# Interface mutations in a minibinder against a DUF1850 protein

The target is a DUF1850 domain-containing protein from Pseudomonadota.

Target sequence: MKWLKNNKLQKNAVYTAFFILFFLIYASYPTLYTQVRVETDICKISTDQFDLQWKHSVEKTAWSEQYQRQKNKFLLRHTDLISFGAGTPSNYPIEFQKNGVIRMRVNQNIDEINWVISRNMQGTILADQKIWSIFQSYPDYSLVNISVQYQPKWKSWWIGECL

Its site combines strands, which carry W54, H56, E65 and N114 to V116, with loops around S57, G87 and D140. The binder is a helical protein of 86 residues.

Starting sequence: MLEKAIEYFDSGDDETRRLFLLIARDDYGPEMDILGKNGEQGVRQYVASLVAVAKKTSPEPEEVARRKFALFMEEVKAAVEARRAR

Co-folded model of the target and the binder:
């Protein structure tokens, strides 16, 4: 009876230790996510694409940028704007112009994105078909940093989704 | 106006210069971020170049470009003041 009981406990202990070991290995395995930091607050975007939208501070026309996450940086794929005006970049090829929108092909690598909250610009983040009006969540001129994180899975589990 | 803006940028502390560039990005487009990676002097030269080119080659009247730049400078100063009050 003790031999059978001890043998069954040893099997359960071995299975439990094996499961814990696999879990620890899994939780230590790296994953990619986009981190959005506003001052000291952080959240994550798990999808590999997101858009930034805002309004031109003077003309109040919509501008947007489309980003693709790489391993350690972002690819700024396109910028969309309503019209060319003073200070508008003009050295990128126009991909199309329709429905009042000019899409310029940028295709430039950016290590991180630094942004500032402004009610004048009404900065907004779009990802996974969801919209976050980030400017409504924070005081004007709060600093925003958006970066690529390559971290163990257990670290990403502690960070909430932005959207 | 341009020379005063460059003087404001050059005489500012690190936070003032950072806020200048962040707000410039929103008004003048993503090229500011790309060139900002080339160091402070590269950023200074780029900002001065963008403002000069925008005023000379803009399809809009020079008066409108001047007003846009004046409002940009007002927002930079407002951002600096707001951050200092924190």

Each step mutates the incumbent, the best binder so far. All structures and outcomes are computed, so each verdict comes from a prediction rather than an experiment.

## Step 1: R25->F/Y28->L/A65->L

The R25->F/Y28->L/A65->L change is predicted to hurt binding. In the starting binder, R25 forms a salt bridge with target E65 and a hydrogen bond with target Y67, while Y28 rests on target G87. Phenylalanine cannot replace those polar bonds, which may contribute, but the variant cannot be placed reliably. The starting design stays.

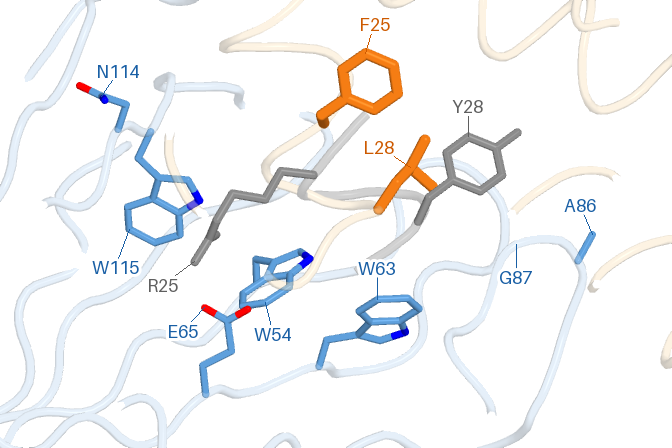
R25->F and Y28->L overlaid on the earlier pose near target W54, E65 and G87, with old side chains gray, new ones orange and target residues blue. Only one of the repeated predictions is pictured each time, with dashes for its possible hydrogen bonds; some don't hold up in repeat predictions, and the text doesn't count them.

## Step 2: D26->Q

D26->Q likely makes the binder tighter than the incumbent and is carried forward. This helix 2 position keeps its backbone hydrogen bond to target W54 and its packing against target M121, but trades a hydrogen bond to target W115 for one to the backbone of target V116. The longer, neutral amide plausibly reaches that backbone and is easier to bury among hydrophobic groups than a carboxylate.

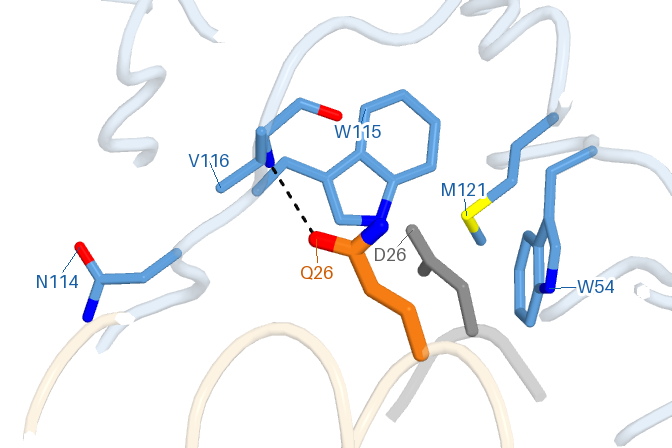
D26->Q beside target W54, W115, V116 and M121.

## Step 3: L22->M/E31->S/T57->E/E60->D

The computed outcome of L22->M/E31->S/T57->E/E60->D is flat for binding, so the incumbent stays. Binder residue 22 shifts from target N114 to the hydrophobic V116 and L143. Residue 31 leaves target P89, N91 and Y92 for Y67 and I110, and binder E57 approaches the like-charged target E59. Gains and losses may cancel.

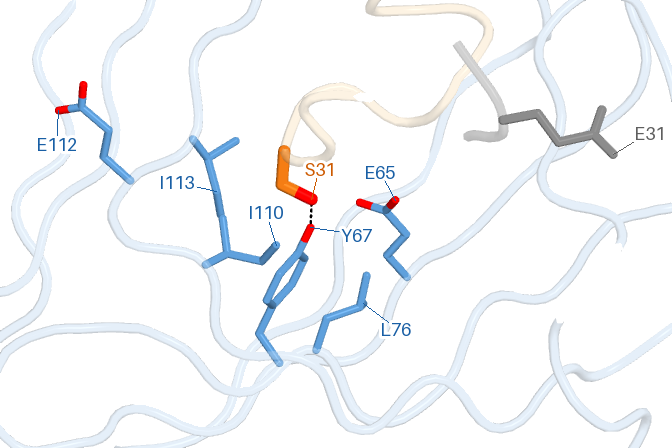
E31->S near target Y67, L76 and I110, with the old binder overlaid on the new pose.

## Step 4: P30->R/S58->Q/R67->L

Carrying P30->R/S58->Q/R67->L, the binder is impaired in predicted binding, and the set is dropped. In helix 3, R30 retains proline's contact with target L76 and adds bonds to target E65 and Y67. Binder Q58 newly reaches target F84 and G85, while L67 stays off the interface. These added contacts do not explain the decline.

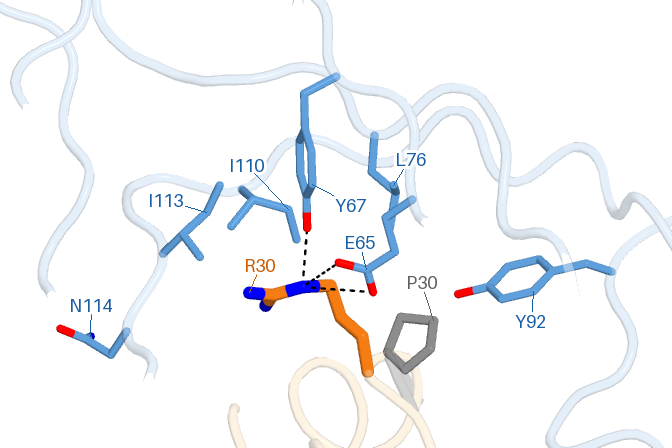
P30->R among target E65, Y67, L76 and Y92.

## Step 5: E75->R/A78->I/A79->G/R83->L

The E75->R/A78->I/A79->G/R83->L change weakens modelled binding and is not kept. All four helix 5 positions originally lie against target Y141, which I78 and G79 now only graze. Binder R75 loses the hydrogen bond to target S118 and sits near the positive target K60. L83 preserves packing but forfeits the salt bridge to target E39. Any of these losses could contribute.

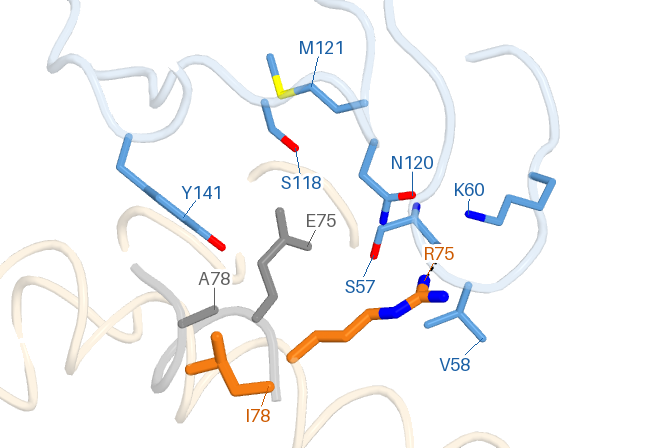
E75->R and A78->I near target S57, K60, S118 and Y141.

## Step 6: L22->M/P30->Q/N38->S

L22->M/P30->Q/N38->S is expected to leave binding neither tighter nor looser, and the incumbent stands. Binder M22 spreads across target N114, W115, V116 and L143. Q30 exchanges target L76 for I110 and a backbone hydrogen bond to target E65, while binder R25 loses its salt bridge to that glutamate. Broader packing may offset this loss; S38 makes no stable contact.

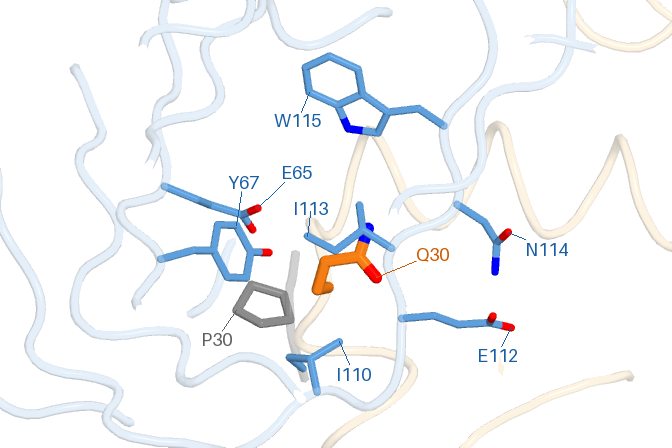
P30->Q beside target E65, Y67 and I110.

## Step 7: V64->A/R67->I/E75->S/A79->L

Against the incumbent, V64->A/R67->I/E75->S/A79->L is computed to be negative for binding and is discarded. The short S75 loses glutamate's contacts with target S118 and Y141. L79 reaches target V116, but binder R83 no longer lies against target Y141. Since binder positions 64 and 67 stay off the interface, disruption around this tyrosine is the likelier cause.

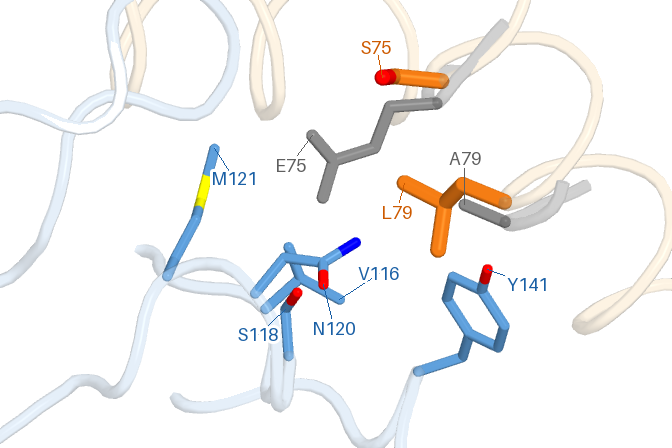
E75->S and A79->L near target V116, S118 and Y141.

## Step 8: Q26->K/D27->R/K68->R/E75->V

With Q26->K/D27->R/K68->R/E75->V, predicted binding is severely impaired, and the incumbent remains. The set replaces Q26, which bonds to the backbone of target V116, and E75, which bonds to target S118. It also puts adjacent positive charges on helix 2, where they may be costly to bury. No reliable complex emerges, so the cause is uncertain.

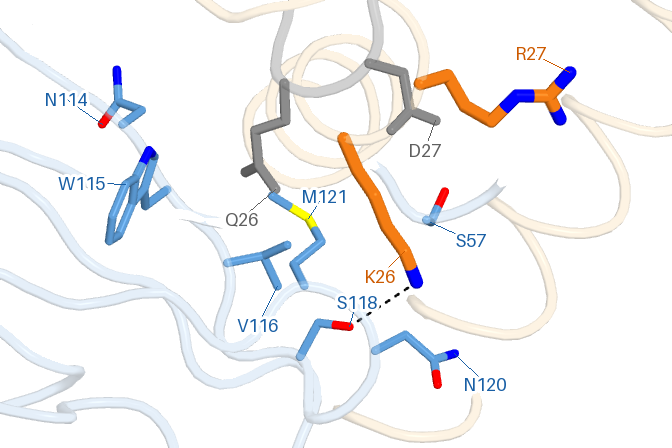
Q26->K and D27->R with target S57, W115, V116 and M121.

## Step 9: L2->I/R17->K/T57->E/E60->D

The L2->I/R17->K/T57->E/E60->D change helps predicted binding and gives the new incumbent. None of these positions holds a stable target contact, although binder E57 again lies near the like-charged target E59. Elsewhere, Q26 gains packing against target W54, and L71 against target V58. The effect may be indirect, as the mutated residues' own contacts do not explain it.

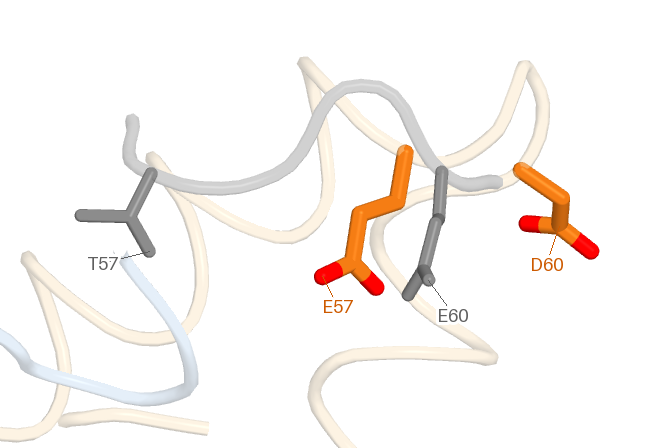
T57->E and E60->D, with the old binder overlaid on the new pose and no target residue close enough to draw.

## Step 10: P30->M

P30->M likely makes the binder looser than the incumbent, so proline stays. Binder P30 nestles against target L76, Y92 and V106, and its backbone bonds to target Q108. Methionine touches only target I110, and neighboring binder E31 loses its hold on target N91. The compact, rigid ring appears to fit this patch better than a long, flexible hydrophobic chain.

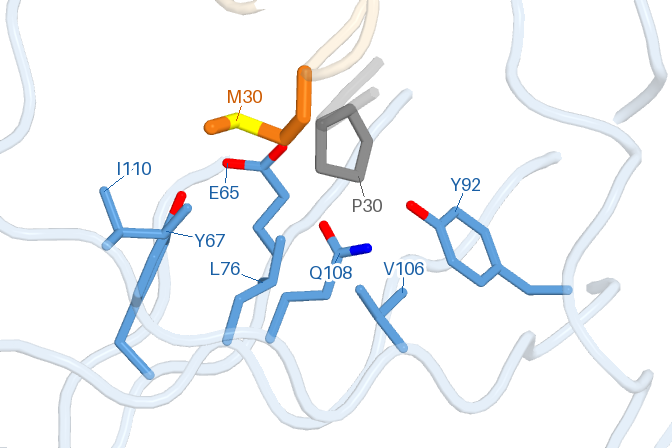
P30->M among target L76, Y92, V106, Q108 and I110.

## Step 11: D27->A/V53->L/E75->H

The computed outcome of D27->A/V53->L/E75->H is strongly negative for binding, and the set is dropped. Binder A27 keeps the backbone bond to target H56 but cannot reproduce aspartate's hydrogen bonds to the side chain and backbone of target S57. H75 still bonds to target N120 but no longer to Y141. These polar losses may outweigh the wider packing of L53 over target F84 to A86.

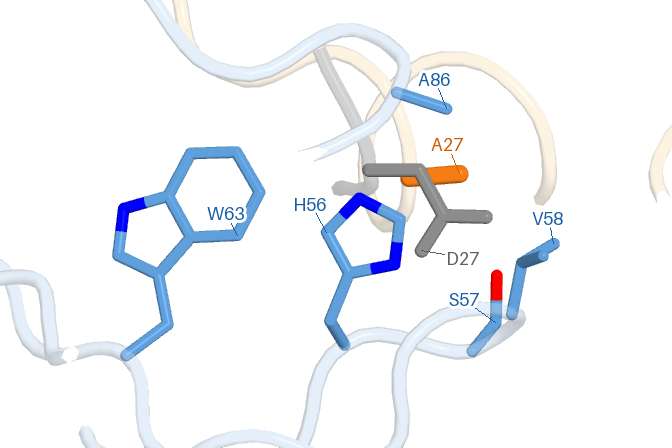
D27->A beside target H56, S57 and W63.

## Step 12: L22->F

Carrying L22->F, the binder is impaired in modelled binding, so leucine is retained. Phenylalanine adds target W115 and L143 to leucine's partners, N114 and V116. However, binder P30 loses target Y92 and Q108, and E31 loses its bond to target N91. The bulky ring may shift the binder enough to unseat helix 3.

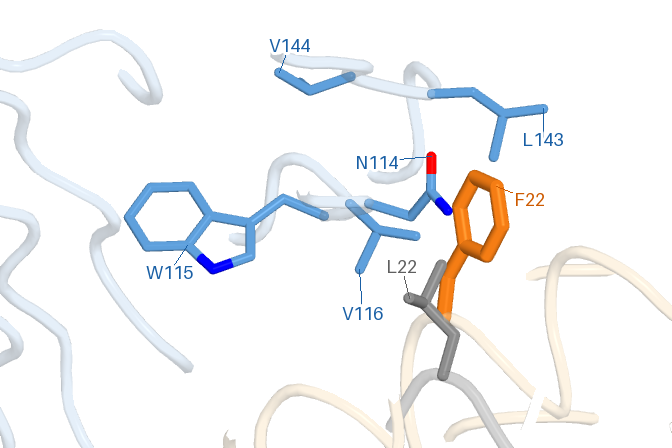
L22->F against target N114, W115, V116 and L143.

## Step 13: E31->S/Q45->R/V53->A/A79->F

The E31->S/Q45->R/V53->A/A79->F change greatly hurts predicted binding and is discarded. Binder S31 gives up target N91 and Y92, and P30 also leaves Y92. F79 extends beyond target Y141 to V116 and L143, A53 still meets target G85, and R45 makes no stable contact. Serine 31 was tolerated in step 3, so bulk at 79 is a suspect, though it is not tested alone.

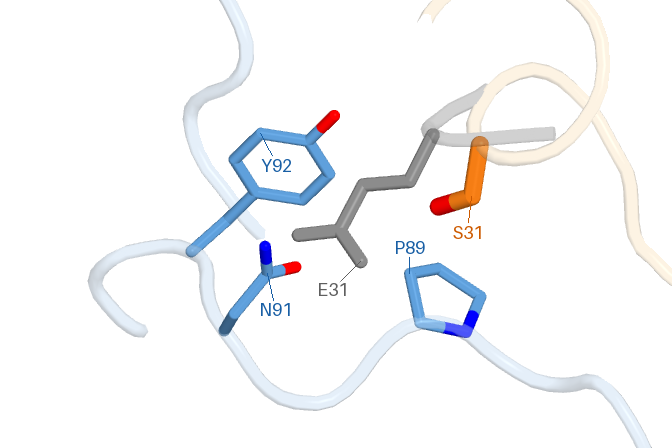
E31->S near target P89, N91 and Y92.

## Step 14: Y8->K/L22->M/E31->D

Y8->K/L22->M/E31->D is expected to make the binder tighter and is carried forward. M22 covers target N114, W115, V116 and L143, as phenylalanine did, but P30 keeps target Y92, perhaps because methionine flexes to fit. The shorter D31 hydrogen-bonds to target Y92 instead of N91, and K8 lies off the interface. Methionine also appeared in two neutral sets, so no single mutation earns the credit.

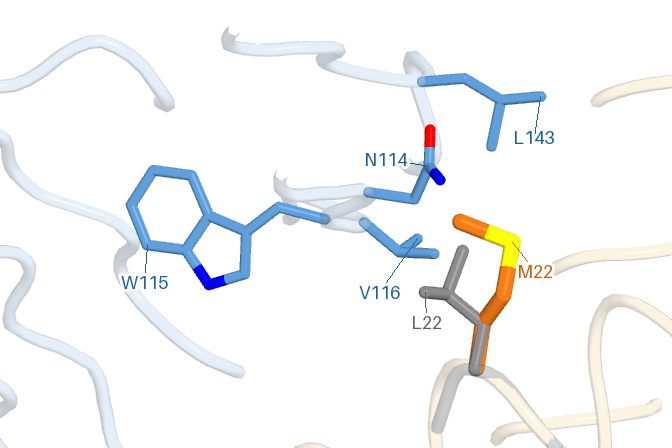
L22->M against target N114, W115, V116 and L143.

## Step 15: R18->Q/Y28->F/L71->V/F72->W

Against the incumbent, R18->Q/Y28->F/L71->V/F72->W is computed to be strongly negative for binding and is not kept. Binder F28 still rests on target G87, but the shorter V71 loses target V58, and Q18 and W72 lose their predecessors' marginal contacts. P30 and D31 also lose packing against target Y92, and E75 against target S57, suggesting a wider shift in fit.

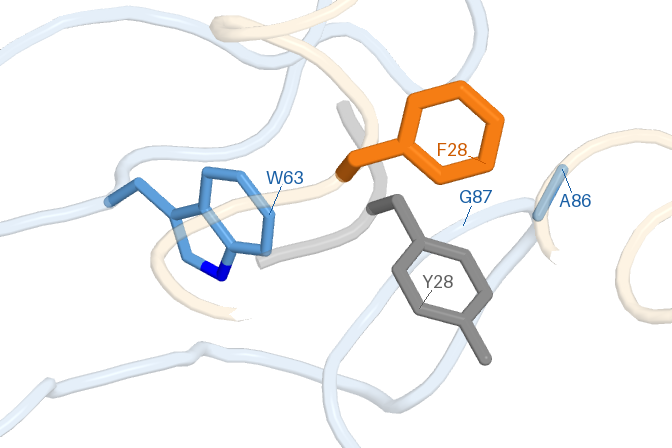
Y28->F near target W63, A86 and G87.

## The resulting design

The best design comes from step 14 and carries L2->I/Y8->K/R17->K/L22->M/D26->Q/E31->D/T57->E/E60->D. Its predicted binding is far better than the starting design's, and its interface is modelled with confidence.

Final sequence: MIEKAIEKFDSGDDETKRLFLMIARQDYGPDMDILGKNGEQGVRQYVASLVAVAKKESPDPEEVARRKFALFMEEVKAAVEARRAR

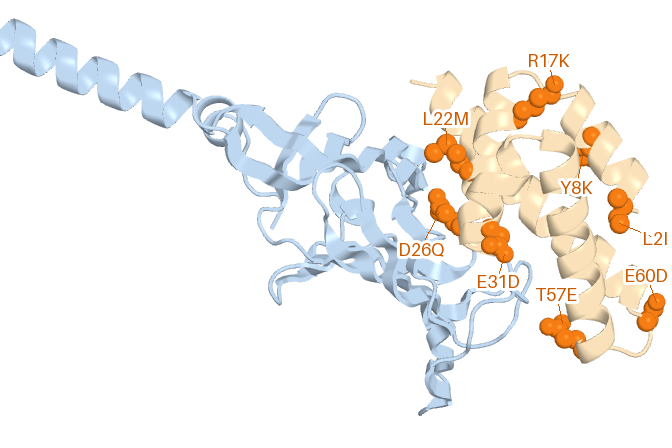
The final complex, with the target pale blue, the binder pale orange and side chains that differ from the start as orange spheres.

## What this target wants from a binder

On helix 2, the predictions favor a flexible hydrophobic residue at 22, a neutral amide at 26 for the backbone of target V116, and aspartate at 27 for target S57, with R25 pairing with target E65. On helix 3, they favor proline at 30 and a short acid at 31 against target Y92. On helix 5, they favor glutamate at 75 and alanines at 78 and 79 around target Y141, with R83 and R86 pairing with target E39.

Single mutations argue against phenylalanine at 22, aspartate at 26 and methionine at 30. With less certainty, combined mutations argue against positive charges at 26 and 27, replacing E75 and enlarging A79. Extra local contacts often fail to improve predicted binding, particularly when P30 loses its seat on target Y92.